Q: A loop tryptophan, accompanied by a pair of helical histidines, marks this site on a DUF7344 domain-containing protein from Halopelagius. The binder is an 82-residue minibinder.

Target: MAVPTQRITEELISPADLTEDEYYRLLSDERRRIVLQTLTDLELPLSVSELAREVAERETESDAGASVPEIRSVETDLHHVHLPLLDDHGIVEYDWQANHIRRS

Starting binder: SYYNLKFESEEARREFEEIMRLEEEAIRRFGNDPKKREIVEKIEKFVEEFVEVMKYNEHAEEAPSPSLKRVRELMEELRRLQ

Backbone model:
């Protein structure tokens, strides 16, 4: 049994030597799953602004009819929570002062 | 916590409190130095956003540790800058 997000993000996550607990923690957040899928789909490097726009668009598509998240709010969440967490686990390299996301 | 923040982990609470203390220190020690003002303003904006994330994000327990590292990096820049 495989969740589509899990299958795709394994290409990005698999090289990062994660414990089972770390793996499930990384996938526990709905937005973070969209972030991982988006990073798998796009070419790196990216800016935080570019990633935030794509994530917001995908959240709108998955939440049909619900309020659209503001791109700035998504960007702030990426900057302070998700990108640092992914960087700490070696999934991406996040240059937080330049707002650049590079392949790990 | 003034913002009615609730921490499950004592470490996250200590890290949050240290971030707030470092911001206060940056403003007090370096806020009136025109050579350092830009970095102090970066700290202020970063901390303002961090507090907003703490209020909104279900995983706010995860934010204090990397945020403290980043505030400490900026504090080191302030101390080195002549």
């Amino acid at each position: 049994m495989a969740v589509p997000t899990q299958r795709i993000t394994e290409e990005l996550i698999s090289p990062a030597d994660l414990t089972e607990d770390e793996y499930y923690r990384l996938l526990s957040d709905e937005r973070r799953r969209i972030v991982l899928q988006t990073l798998t789909d796009l070419e790196l490097p990216l800016s935080v602004s570019e990633l935030a726009r794509e994530v917001a668009e995908r959240e709108t598509e998955s939440d049909a009819g619900a309020s659209v998240p503001e791109i700035r709010s998504v960007e702030t969440d990426l900057h302070h929570v998700h990108l640092p967490l992914l960087d700490d686990h070696g999934i991406v390299e996040y240059d937080w002062q330049a707002n650049h996301i590079r392949r790990s | 916590s003034y913002y009615n923040l609730k921490f499950e982990s004592e470490e996250a609470r200590r890290e949050f409190e240290e971030i707030m203390r470092l911001e206060e220190e940056a403003i007090r020690r370096f806020g009136n130095d025109p050579k350092k003002r830009e970095i102090v303003e970066k700290i202020e904006k970063f901390v303002e956003e961090f507090v907003e994330v703490m209020k909104y994000n279900e995983h706010a327990e995860e934010a204090p540790s990397p945020s403290l590292k980043r505030v400490r990096e900026l504090m080191e820049e302030l101390r080195r800058l002549q």

How do they meet?

A: The binder's second helix lies against target T76, H79 and H80, and its third against target P84 and Q97. Both reach the tryptophan, W96. All structures and binding effects here are computed, and none has been tested by experiment.

Q: The first candidate has F46Y and E49D, in helix 2. Binder F46 rests against target H79, H80 and W96, while E49 pairs with target R72 and hydrogen-bonds to H80. What happens?

A: Predicted affinity falls. Y46 loses H79, and D49 only grazes target T76 and H80. Aspartate may be too short, though either replacement could be responsible.

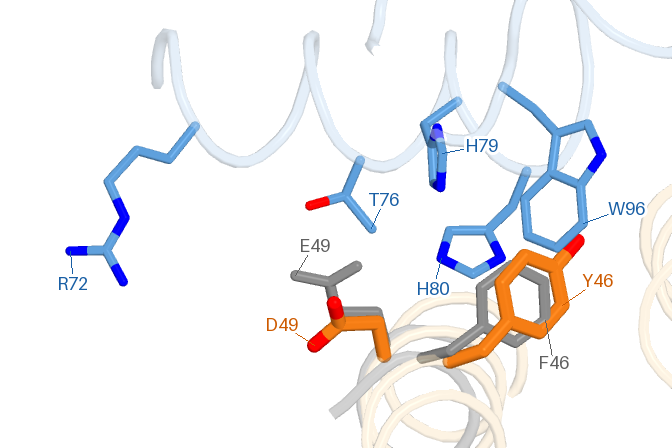
F46Y and E49D near target R72, H80 and W96, with old side chains gray, new ones orange and target residues blue. Each close-up shows one of several predicted models, with close polar atoms joined by dashes; a bond that most other predictions lack is treated as absent in the text.

Q: What if E49D comes with R70F, replacing a helix 3 arginine that lies against target P84 and W96?

A: That is expected to reduce affinity greatly. No reliable binding arrangement emerges, so there are no contacts to explain why.

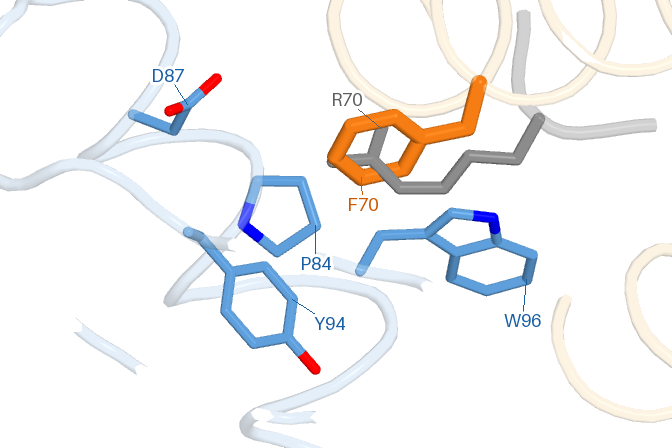
R70F beside target P84, D87 and W96.

Q: Binder N57, in a loop, hydrogen-bonds to target D77, and L74, in helix 3, touches target W96. How do N57D and L74I fare?

A: They score far below the start, and the binder's placement becomes uncertain. An aspartate facing D77 might be repelled, and isoleucine's branching could alter the fit against W96.

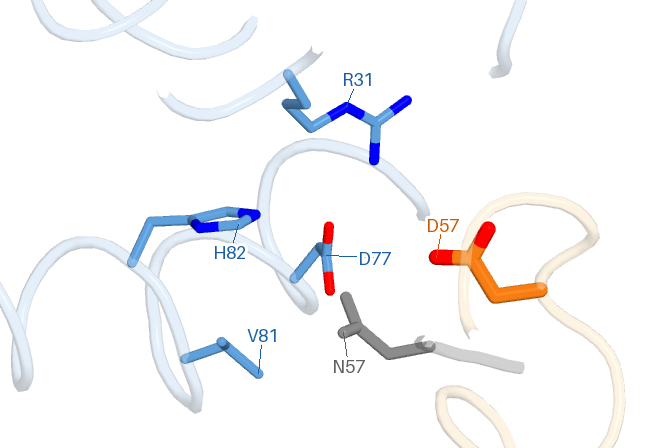
N57D, overlaid on the earlier pose, near target D77 and V81.

Q: And F50L with Y56R, in helix 2? Binder F50 just brushes target H80, and Y56 has no consistent partner.

A: Predicted affinity rises, making this the running best. L50 settles against H80, while R56 forms a salt bridge with target D77 and hydrogen-bonds to T76 and the S73 backbone. These gains probably outweigh binder H59's lost packing on target D29, but neither replacement can be credited alone.

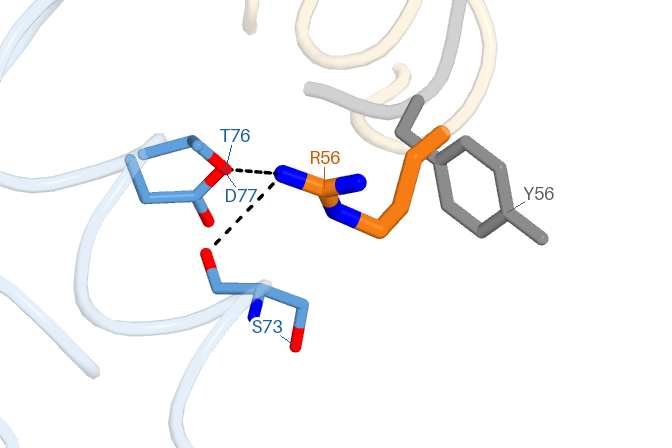
Y56R with target S73, T76 and D77.

Q: Carrying those forward, what about S67M and E77D in helix 3? Binder S67 grazes target H80, and E77 hydrogen-bonds to target Q97.

A: The pair is predicted to be harmful. M67 packs against H80, but binder F46 shifts from H80 to H79, R56 loses its bond to target T76, and the shortened acid hardly reaches Q97. Methionine may crowd its neighbors.

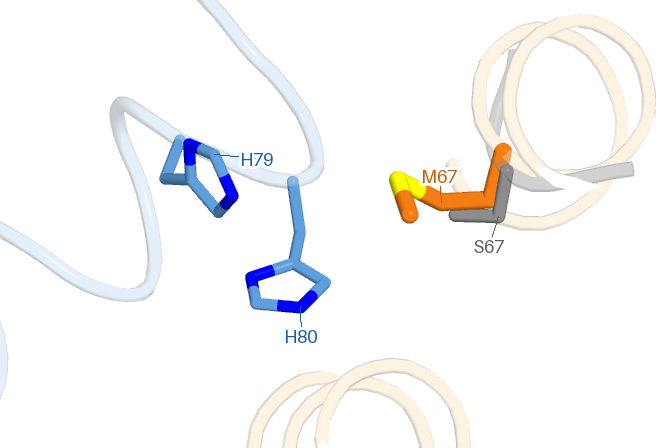
S67M next to target H79 and H80.

Q: Binder R70 now pairs with target D87 and leans on W96. Suppose R70F accompanies E77R, at the position bonded to target Q97?

A: Predicted affinity falls sharply. F70 contacts target P84 and W96, and R77 still bonds to Q97, but the D87 salt bridge disappears, as does one from binder K69 to target D88. Aromatic packing seems a poor substitute for arginine's charge.

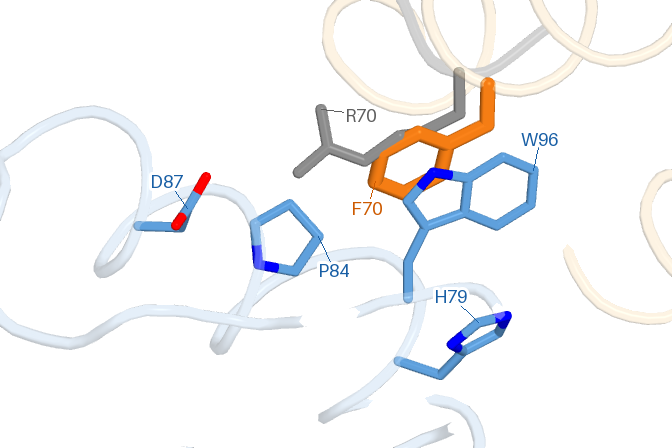
R70F among target H79, P84, D87 and W96.

Q: What of K42L and L50M in helix 2, where binder K42 skims target Q97 and L50 rests on H80?

A: This candidate scores far below the running best. Its pose is unreliable, and the modest original contacts don't explain such a drop.

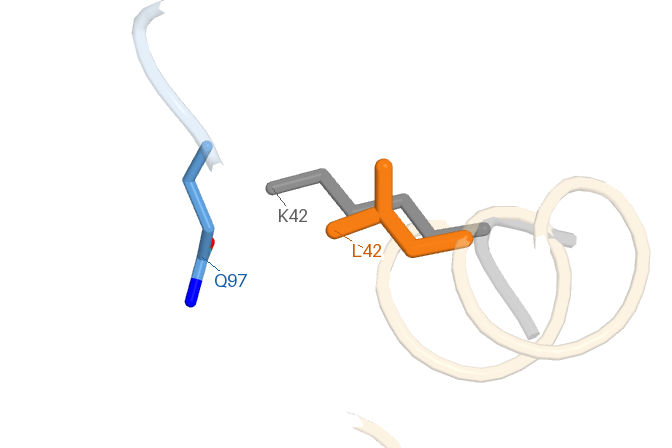
K42L, superimposed on the earlier pose, near target Q97.

Q: R56K and L74I change the binder's contacts with target S73, T76 and D77, and with W96, respectively. What is the result?

A: They are expected to reduce affinity substantially. K56 keeps only the D77 salt bridge, and I74 still touches W96. Binder E49 loses target T76, and E77 loses Q97. Lysine probably cannot reproduce arginine's spread of hydrogen bonds, though L74I may contribute too.

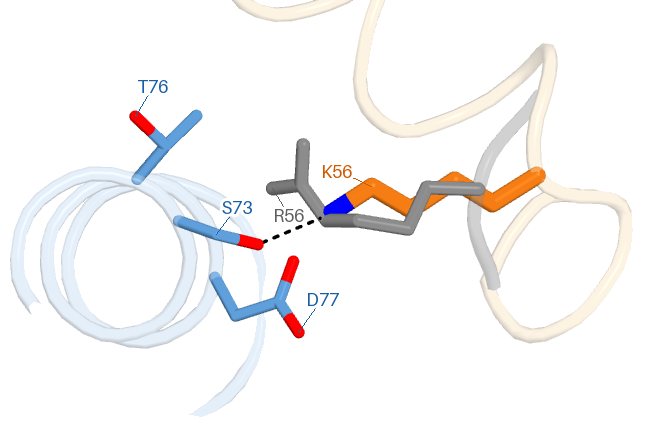
R56K facing target S73, T76 and D77.

Q: How about L50S and P66S? Binder L50 contacts target H80, and P66, in helix 3, contacts P84.

A: The combination is predicted to be harmless but no better, so it is not kept. Both serines preserve the packing, and S66 hydrogen-bonds to the H80 backbone, perhaps offsetting binder R56's lost bond to target S73.

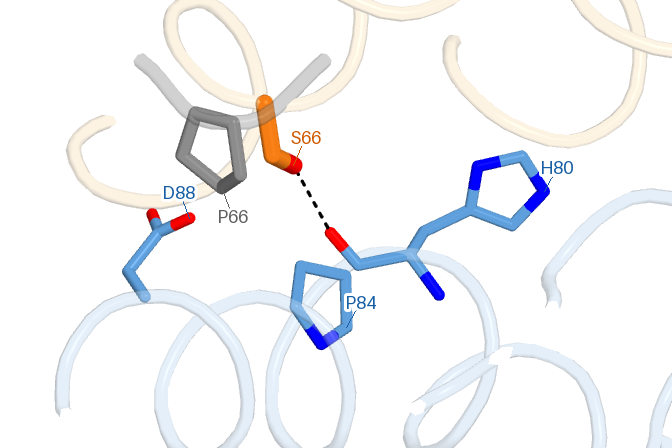
P66S beside target H80 and P84.

Q: Binder E49 hydrogen-bonds to target H80, and K69, in helix 3, pairs with target D88. What do E49Q and K69E do?

A: Predicted affinity falls. Q49 lies against target T76 and H80 without the hydrogen bond, E69 finds no partner, and binder E77 releases Q97. The missing bonds or repulsion from D88 could account for it.

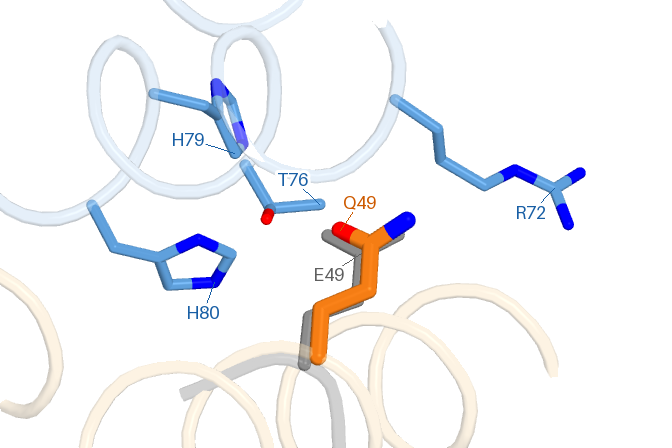
E49Q near target T76 and H80.

Q: And F46L with L50K? Both original binder residues touch target H80, and F46 also touches W96.

A: These are predicted to be very harmful, leaving no dependable model of the complex. Removing a ring while adding a positive charge may unsettle the packing around H80.

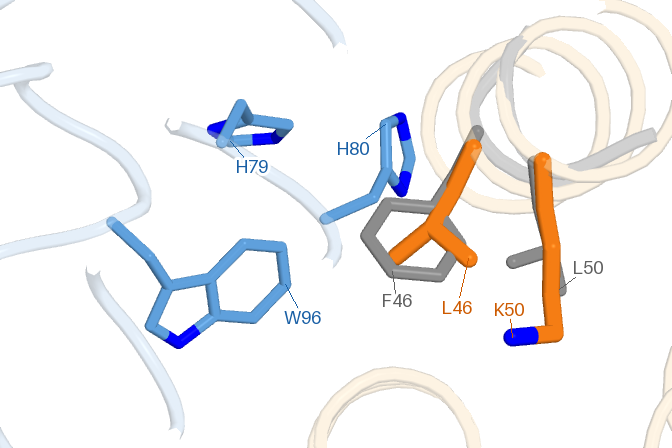
F46L and L50K, laid over the earlier pose, with target H79, H80 and W96.

Q: L50R also alters that H80 contact, and comes with A63L in helix 3, where alanine brushes target H80 and V81. How does it compare?

A: It scores below the running best. R50 stays on H80, but L63 makes no lasting contact, and binder F46, E62 and K69 lose target W96, R32 and D88, respectively. Added bulk may nudge the binder aside.

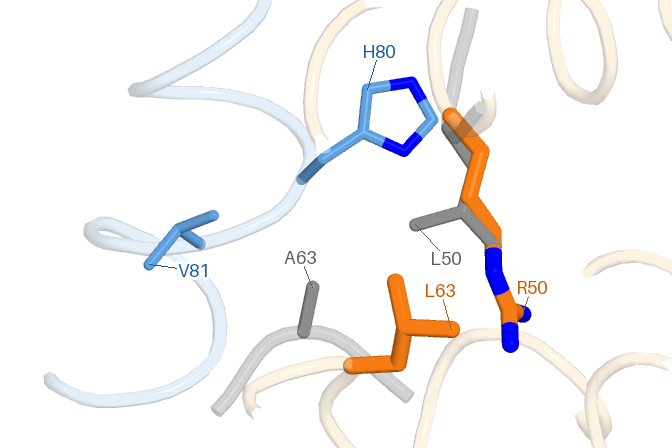
L50R and A63L by target H80 and V81.

Q: Binder E62, in helix 3, pairs with target R25 and R32 and touches L85. What if E62N joins R56K, at the arginine facing target D77?

A: They are expected to reduce affinity. Neither new side chain holds a steady contact, so the lost charge pairing is a plausible cause.

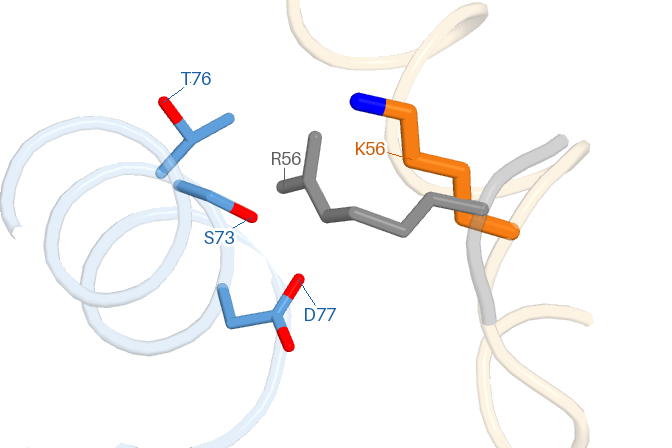
R56K alongside target S73, T76 and D77.

Q: What about F46L with E49Y? Binder F46 lies on target H80 and W96, and E49 on T76 and H80.

A: Predicted affinity falls steeply, and the binder cannot be placed with confidence. Tyrosine may fit poorly where glutamate bonded to H80, but F46L could share the blame.

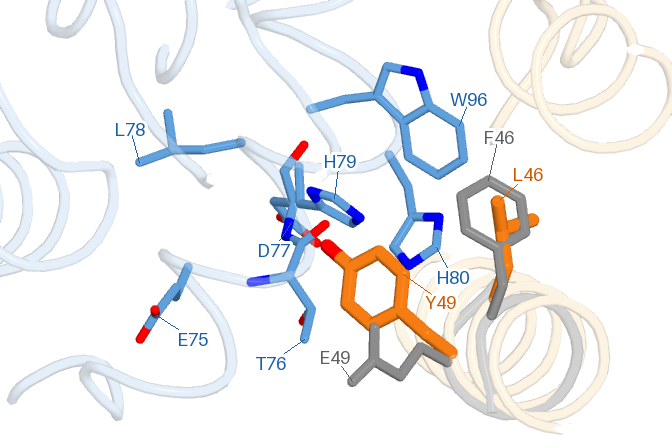
E49Y and F46L, overlaid on the earlier pose, near target T76, H80 and W96.

Q: F46R replaces that same ring, and E73Q changes a helix 3 glutamate hydrogen-bonded to target W96. What follows?

A: The candidate scores far lower, with no trustworthy pose. One possibility is that a long, positive side chain sits badly by the target histidines.

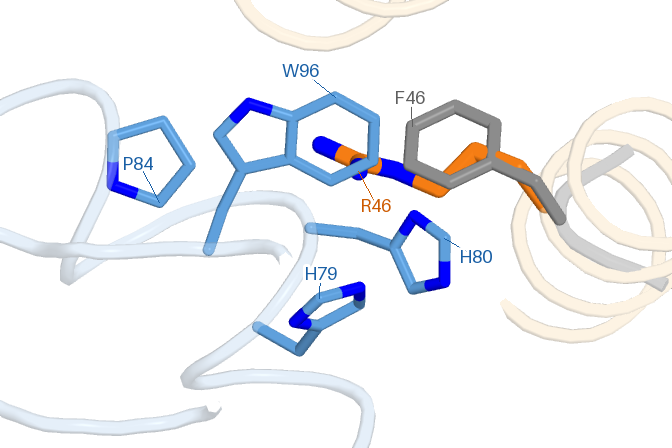
F46R, placed on the earlier pose, among target H79, H80 and W96.

Q: And R56G with A63M? Binder R56 engages target S73, T76 and D77, while A63 lightly touches H80 and V81.

A: This is predicted to be harmful. Neither new residue engages the target steadily, and the W96, R32 and D88 contacts lost in the A63L candidate go again. Arginine's absence probably matters, perhaps along with bulk at 63.

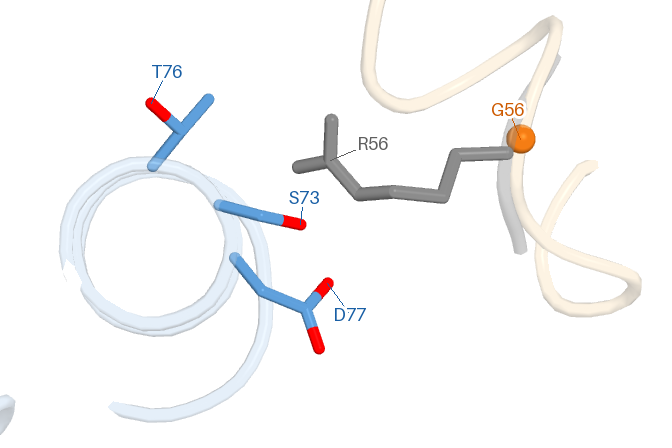
R56G opposite target S73, T76 and D77.

Q: E62R reverses the charge facing target R25 and R32, and A63D puts an acid near H80 and V81. What is the effect?

A: Predicted affinity is about unchanged, and the running best stays. R62 trades its salt bridges for packing against V81, D63 has no stable partner, and binder K69 loses target D88. Those bridges appear dispensable here, suggesting R56K mattered more in the E62N candidate.

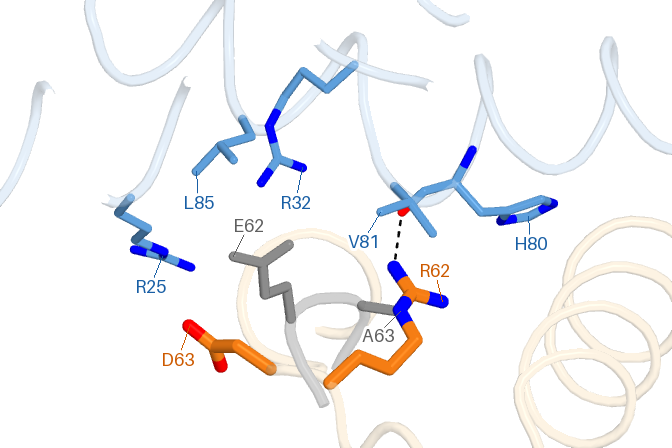
E62R and A63D with target R25, R32, H80 and V81.

Q: How do L50Q and R56N fare, at the binder positions contacting target H80 and the S73, T76 and D77 patch?

A: They are expected to reduce affinity severely, and the binding geometry is unresolved. Short, neutral asparagine presumably cannot stand in for arginine, though glutamine's share is unknown.

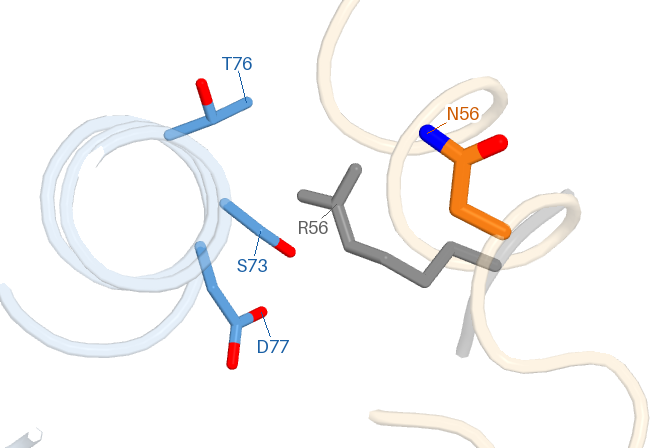
R56N near target S73, T76 and D77.

Q: What about F46E and E73A? Binder F46 rests on target H80 and W96, and E73 hydrogen-bonds to W96.

A: Together they are expected to enhance affinity, giving a new running best. E46 hydrogen-bonds to target H79 and lies against H80, A73 packs against W96, and binder R70 gains bonds to H79's side chain and backbone. This polar network plausibly outweighs the lost links from binder R56, E62 and K69 to target T76, R32 and D88, though the replacements' separate effects are unknown.

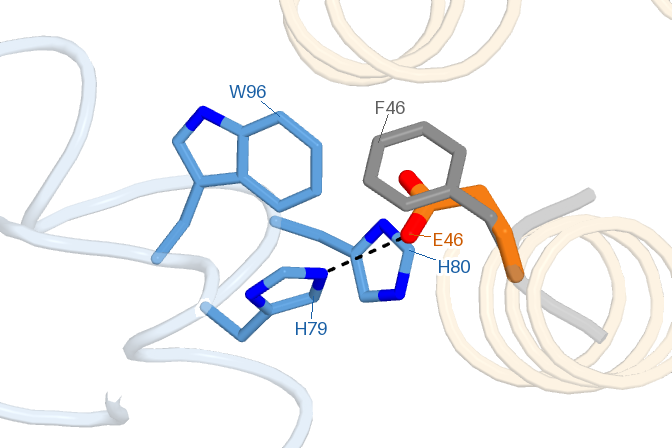
F46E beside target H79, H80 and W96.

Q: Which design is best overall?

A: That one, carrying F46E, F50L, Y56R and E73A, with a confidently modeled interface: SYYNLKFESEEARREFEEIMRLEEEAIRRFGNDPKKREIVEKIEKEVEELVEVMKRNEHAEEAPSPSLKRVRALMEELRRLQ

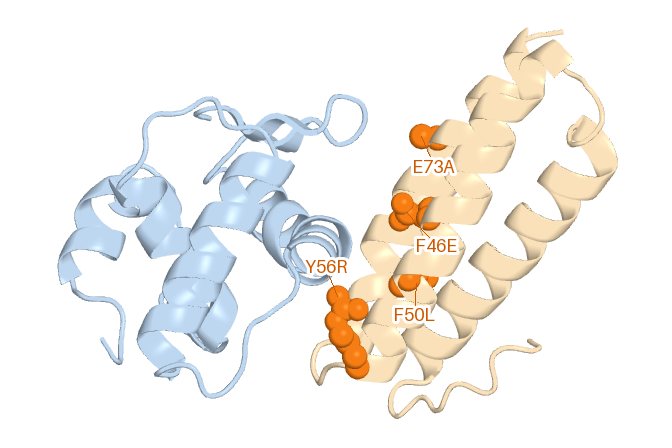
The final complex, with the target pale blue, the binder pale orange and side chains changed from the start as orange spheres.

Q: So what does this target want from a binder?

A: The predictions favor hydrogen-bonding partners around target H79 and H80: glutamates at binder positions 46 and 49, serine at 67 and arginine at 70. They also favor arginine at 56, facing target D77. Compact nonpolar side chains supply packing, with binder A73 and L74 on target W96, V53 on T76 and H80, and P66 on P84. Leucine is retained at 50, although serines at 50 and 66 are tolerated together, and the acid at 62 seems negotiable.

They disfavor shortening or neutralizing binder E49, replacing R56 even with lysine, and using phenylalanine at 70, leucine or arginine at 46, isoleucine at 74, or bulky nonpolar residues at 63. Because every candidate pairs its replacements, each single-position preference remains an inference.